The target was a bAvd-like domain-containing protein from Cloacibacillus porcorum.

Target sequence: MVGKKSELTIITKAKELTDYIFVATESSPKKYRYTFTARLQNKSLEVVETLYAANDVYIGGGESSKRYERRLDLQHKALTDLKVIDYLSFVASERGCLLKRQYEHLSELISDCSNLLGAWINSDKKRFASRT

Starting minibinder sequence: MSFFDKLDKAAAEAERLEDAGEKKKALERLKSFYEEFAGSKSSEEKEEALVLLQLMIAGFAEEYGFDDEEAKRLARAADRYIEEHFRQ

Folding the sequences together gives this model.
């Protein structure tokens, strides 16, 4: 498989996380809508959007320092959102909004996303440092 | 009554107002509850419940397109708390 390597890795995994969140929250009790369900859904969509935005920032050529900082800011925002998703899904499982097994699966997907995103940040750091 | 029970009650009150079409009132009710809740005695349970309430207020304002500066500040405060206190 050749095309869309970066998209297939971190962006693909973030879409898998989003898909699972929507499935897992589909039958959640209505009383958890604002506490957990809507927030989990919205944050997961924001992660995907933020990763697309980060991927669209070109860090070669002139003025690449400002673009590198912008891309890094977006990557860190996605990391923060992943931590918020982890926190919410954990507490949701303790309050009966999600099943324990659902949180366990979410936790695995979130960890995969975080690891891939960390690797992406490190790769960008090395590439940018080699150009300066 | 635990802080999480109070949170569930606030969510239910906001939902009733929302169902009646009173979305701005629901947001203001959540913000009012936040001020009552924040003024109570400090504890670890309170701080955890406050984070969820902050996120609920932010999510509600965002979903219905309210440009609410307090909701934005609460969202940032909640994210900072999670970043500093929830494990890696």

All structures and all effects on binding described here were computational predictions, and none was measured.

The first variant, L52A, shortened a leucine in binder helix 3 that packed against target F36, Y87 and V91. It looked like a weaker predicted binder than the starting design and was set aside. No reliable pose was obtained. Alanine was probably too short to bridge these three side chains, leaving a gap in a hydrophobic part of the interface.

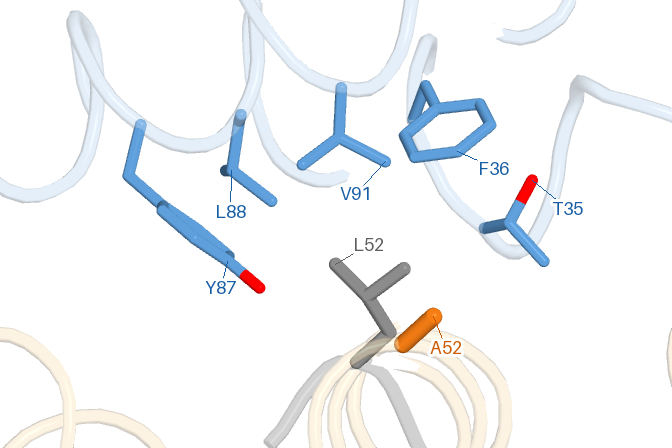
L52A near target F36, Y87 and V91, with the old side chain in gray, the new one in orange and target residues in blue. Throughout, dashed lines are the polar contacts of just the one model drawn; the description keeps to bonds found in a majority of the models.

M56L replaced a helix 3 methionine that lay against target Y34. Once the change was made, the predicted interaction stayed about the same, and the starting design was retained. Leucine also packed on Y34, while binder L52 gained a contact with target T35 and binder E63 one with Y34. Either hydrophobic side chain seemed able to cover the tyrosine.

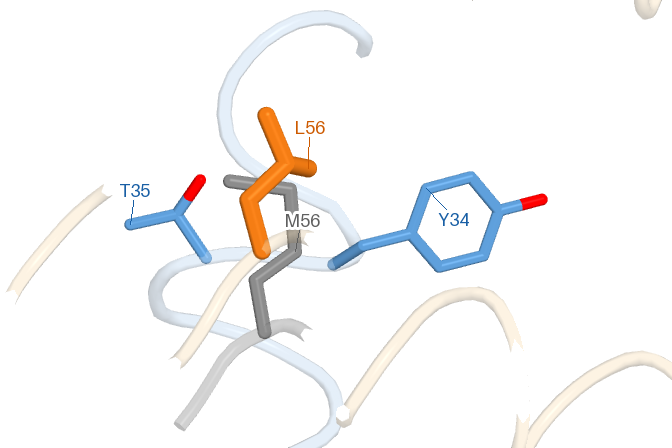
M56L near target Y34 and T35.

E48H changed a helix 3 glutamate that only grazed target Y87. Its effect on binding was evaluated, and the computational call was favorable, making this the best design so far. The histidine both packed on Y87 and formed a hydrogen bond with it. A compact ring with polar nitrogens probably suited the tyrosine, which offers an aromatic surface together with a hydroxyl group.

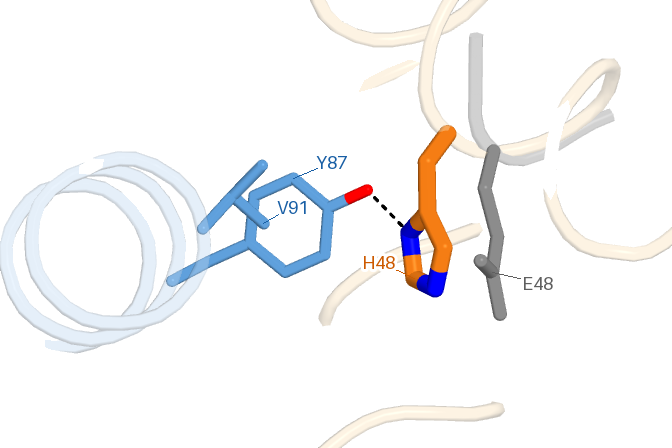
E48H near target Y87 and V91.

On this H48 background, A11I enlarged an alanine in binder helix 1 that made marginal contact with target Y34 and T35. The variant was predicted to bind far more weakly than the best design so far and was dropped. It could not be placed on the target with confidence. The alanine may have had little spare room beside the target loop, and a β-branched residue is also less favorable in a helix.

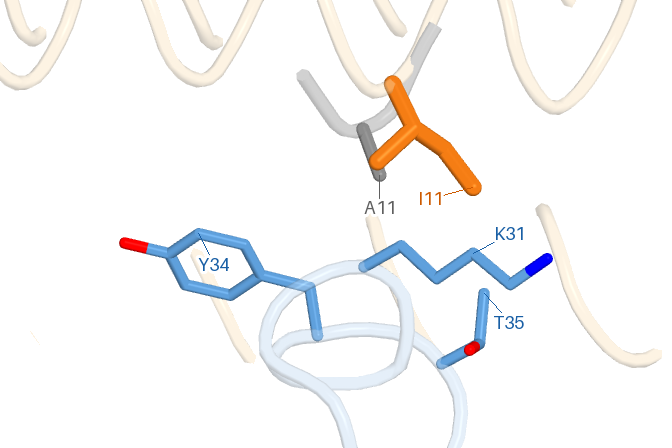
A11I near target K31, Y34 and T35.

A11V put valine in place of the same alanine beside target Y34 and T35. With this change the modelled interaction was weakened, so alanine was kept. Valine only brushed target K31 and added no substantial packing. The penalty grew from valine to isoleucine, which suggested that this position needed a small side chain.

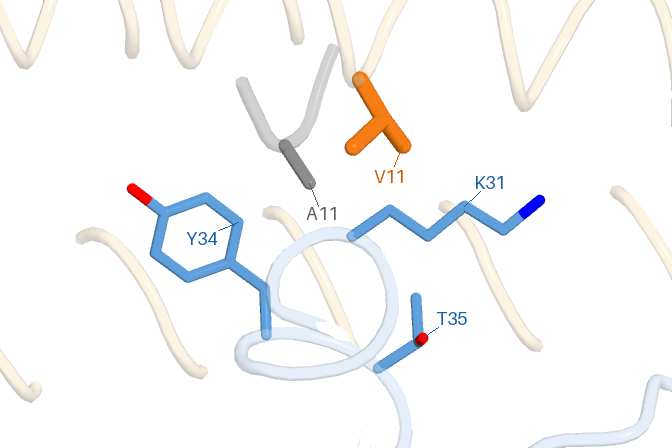
A11V near target K31, Y34 and T35.

V51D introduced a carboxylate in helix 3, where valine packed on target Y87. The predicted effect on binding was strongly unfavorable, and the change was not kept. No dependable pose emerged. Aspartate would have removed a nonpolar contact and pressed a charge against an aromatic ring, probably losing hydration without compensation.

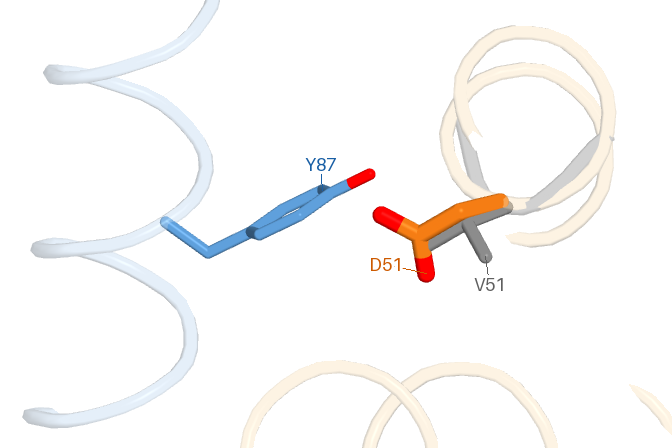
V51D, laid onto the earlier design's pose, near target Y87.

H48F exchanged the histidine that packed on and hydrogen-bonded to target Y87 for phenylalanine. The variant looked like a poorer predicted binder than the best design so far, and H48 stayed. Phenylalanine packed on target Y87 and L88, but the hydrogen bond was gone and the pose shifted. Binder D5 and E18 formed salt bridges with target R95 and K30, respectively, and binder L52 reached target T35. However, binder V51 lost its packing on Y87, and E18 lost both its hydrogen bond and its packing with target Y34. The larger, nonpolar ring apparently could not hold the binder as histidine had.

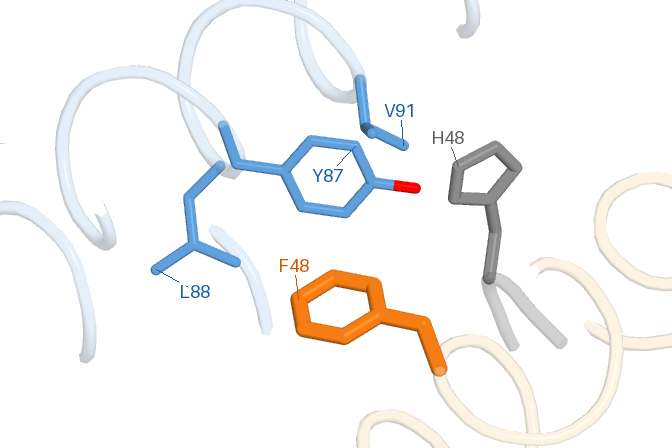
H48F near target Y87, L88 and V91.

I82S altered an isoleucine in binder helix 4 that rested on target K83, V84 and Y87. Once serine was in place, the computed interaction was severely undermined, and the variant was discarded. Its placement on the target was uncertain. A small, polar side chain probably could not cover the surface formed by the valine, the tyrosine and the aliphatic part of the lysine.

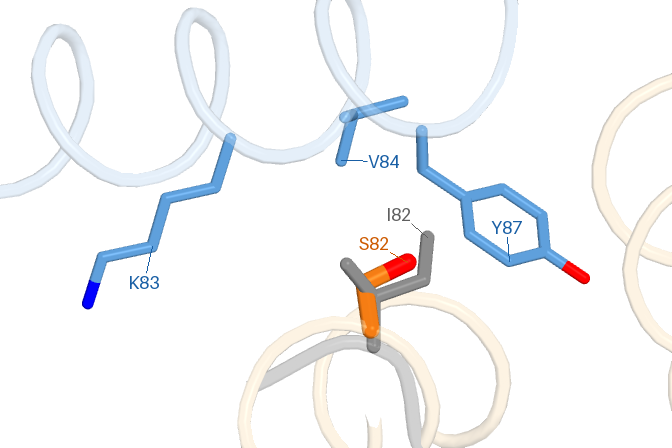
I82S, laid onto the earlier design's pose, near target K83, V84 and Y87.

D8Y replaced a helix 1 aspartate that made only slight contact with target K31 and T35. The computational call on binding was strongly favorable, and the variant, now carrying D8Y/E48H, became the best design so far. The tyrosine packed on target Y32, T35 and F36, although binder E18 no longer packed on target Y34. The large ring probably filled space that aspartate had left unused, engaging two aromatic residues and extending the patch around F36 that binder L52 already occupied.

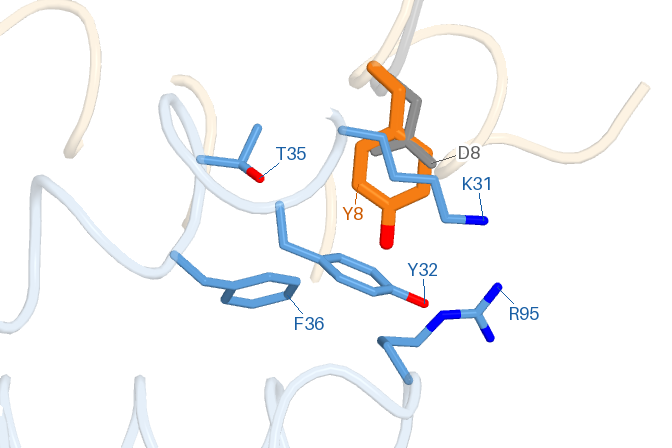
D8Y near target K31, Y32, T35, F36 and R95.

G59E added a side chain to a helix 3 glycine that was scarcely in contact with target R39. In the prediction, the variant looked like neither a better nor a worse binder than the best design so far, and it was not adopted. The glutamate formed salt bridges with target R39 and K43 and packed on K43. Binder R87 also gained a hydrogen bond to target S107, and binder E62 was no longer close to the like charge of target E46. Against this, binder L55 lost its packing on target L88, and binder F60 its packing on target Y34. These losses may have offset the gains, particularly as exposed salt bridges often contribute little in water.

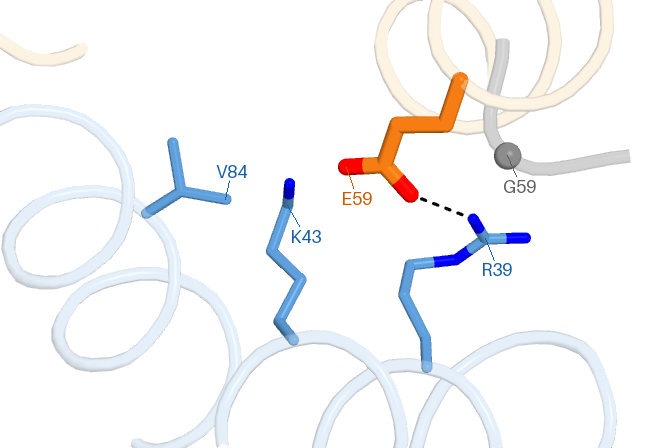
G59E near target R39, K43 and V84.

H48Y placed tyrosine where histidine made its packing contact and hydrogen bond with target Y87. After this change the predicted interaction was greatly weakened, so histidine was again retained. The model gave no trustworthy pose. Tyrosine can form hydrogen bonds, but its hydroxyl lies much farther from the backbone than the histidine nitrogens do. Taken with the glutamate and phenylalanine results, this suggested that the position favored a ring that was both small and polar.

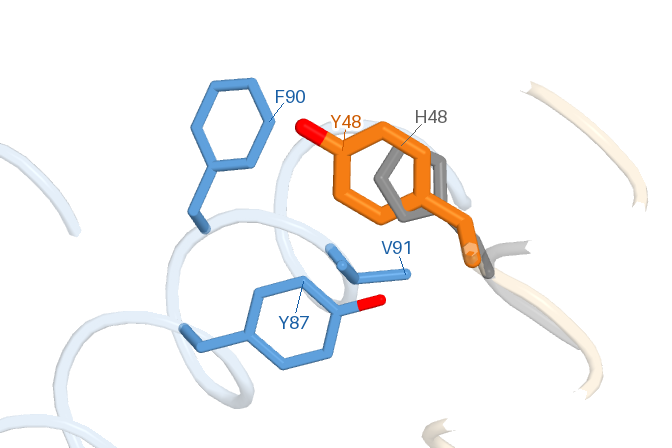
H48Y, laid onto the earlier design's pose, near target Y87, F90 and V91.

V51D was then made on the D8Y/E48H background, in which the valine still packed on target Y87. The predicted effect on binding was again strongly unfavorable, and valine was kept. As before, the binder could not be positioned reliably. The added packing from binder Y8 apparently did not make up for a charge at this nonpolar contact.

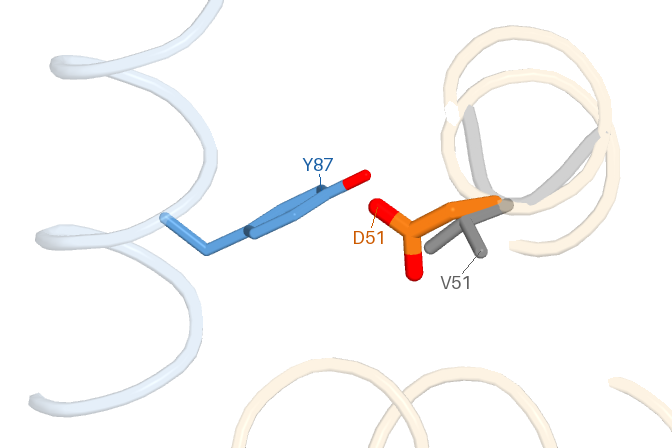
V51D in the D8Y/E48H design, laid onto the earlier pose, near target Y87.

L55V trimmed a helix 3 leucine that, in the current design, packed on target V84 and L88. The variant was predicted to bind about as well as the best design so far and was not carried forward. Valine kept the contact with V84 but did not reach L88. Binder A11 and F60 lost their packing on target Y34, while binder R87 gained a hydrogen bond to target S107. A somewhat smaller aliphatic residue therefore seemed to be tolerated here.

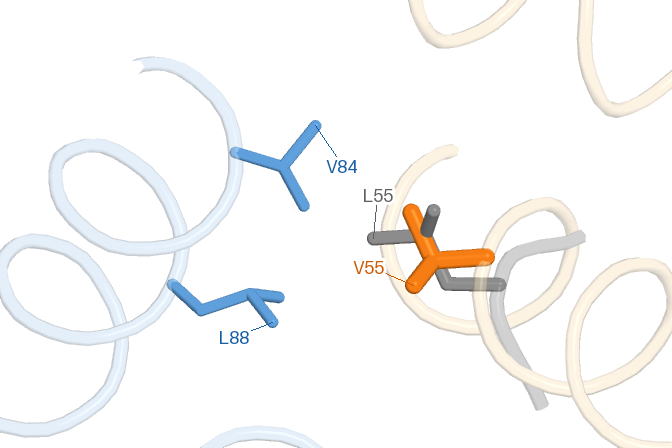
L55V near target V84 and L88.

L55F put an aromatic ring in place of the same leucine against target V84 and L88. With phenylalanine present, the modelled interaction was badly undermined, and L55 stayed. No convincing pose was found. Since leucine and valine both fitted, the rigid, bulkier ring probably exceeded the space between the binder and target helices.

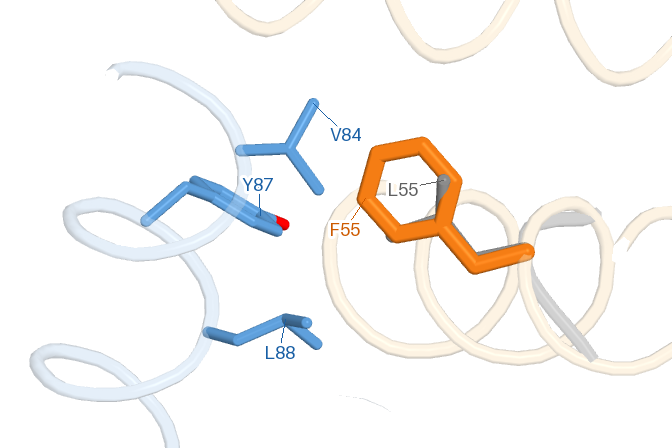
L55F, laid onto the earlier design's pose, near target V84, Y87 and L88.

I82P substituted proline for the helix 4 isoleucine that contacted target K83, V84 and Y87. The computational call on binding was strongly unfavorable, and the change was rejected. The arrangement of the complex was left uncertain. Like serine, proline probably lacked the reach to cover this patch, and it may also have distorted the helix because it has no backbone amide hydrogen to donate.

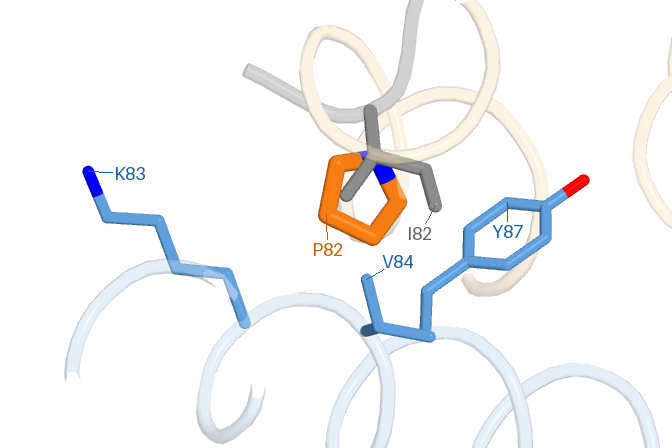
I82P, laid onto the earlier design's pose, near target K83, V84 and Y87.

F86L changed a phenylalanine in the loop after binder helix 4, where it packed on target D86, Y87 and F90. The variant looked like a much weaker predicted binder than the best design so far and was set aside. It yielded no well-defined pose. Hydrophobicity alone seemed insufficient here, perhaps because leucine lacked the broad, flat face needed against the two target rings.

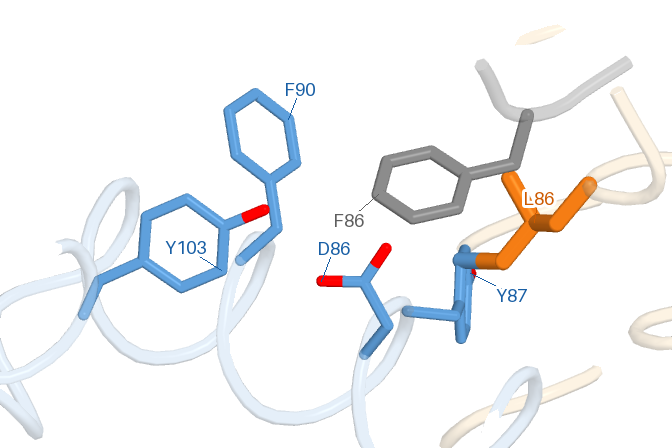
F86L near target D86, Y87, F90 and Y103.

E15Y replaced a helix 1 glutamate that had formed a salt bridge with target K30 in the starting design but by now packed on target Y34. Once the change was made, the predicted interaction was strengthened, and the variant became the best design so far. The tyrosine also packed on Y34, and binder E63 gained a salt bridge with target R39 and a hydrogen bond to target N42. Binder A11 and M56 lost their packing on Y34, and binder E18 lost its hydrogen bond to it. An aromatic partner may have suited Y34 better, although the contacts did not show whether the gain came from the ring itself or from the accompanying rearrangement.

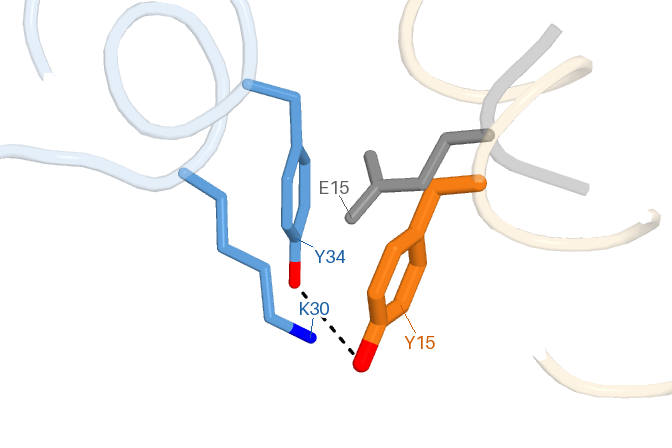
E15Y near target K30 and Y34.

The best design overall carried D8Y/E15Y/E48H. It was predicted to bind far better than the starting design, and its interface was modelled with confidence.

Final sequence: MSFFDKLYKAAAEAYRLEDAGEKKKALERLKSFYEEFAGSKSSEEKEHALVLLQLMIAGFAEEYGFDDEEAKRLARAADRYIEEHFRQ

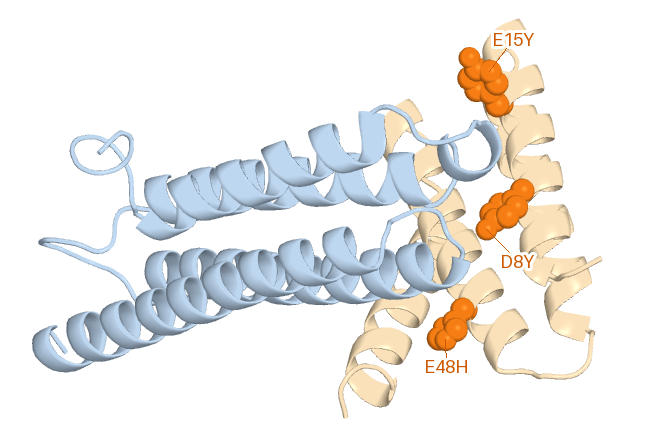
The whole final complex, with the target in pale blue, the binder in pale orange and the side chains that differ from the start as orange spheres.

Overall, the predictions favored a binder that covered two largely aromatic regions of the target. Around target Y87, they favored histidine at binder position 48 for packing and hydrogen bonding, nonpolar V51, a substantial aliphatic residue such as I82, and aromatic F86 reaching to target F90. Around target Y32, Y34, T35 and F36, they favored tyrosines at binder positions 8 and 15 and the full leucine side chain at 52, with a small alanine at 11. Binder position 55 accepted leucine or valine, and position 56 methionine or leucine. Salt bridges from binder E45, E63, E83 and R87 to target R95, R39, K83 and D86, respectively, accompanied this packing but were not tested individually, and adding more through binder position 59 brought no predicted benefit. The predictions disfavored a negative charge at binder position 51, β-branched residues at 11, larger rings at 48, phenylalanine at 55, serine or proline at 82, and smaller side chains at 52 and 86.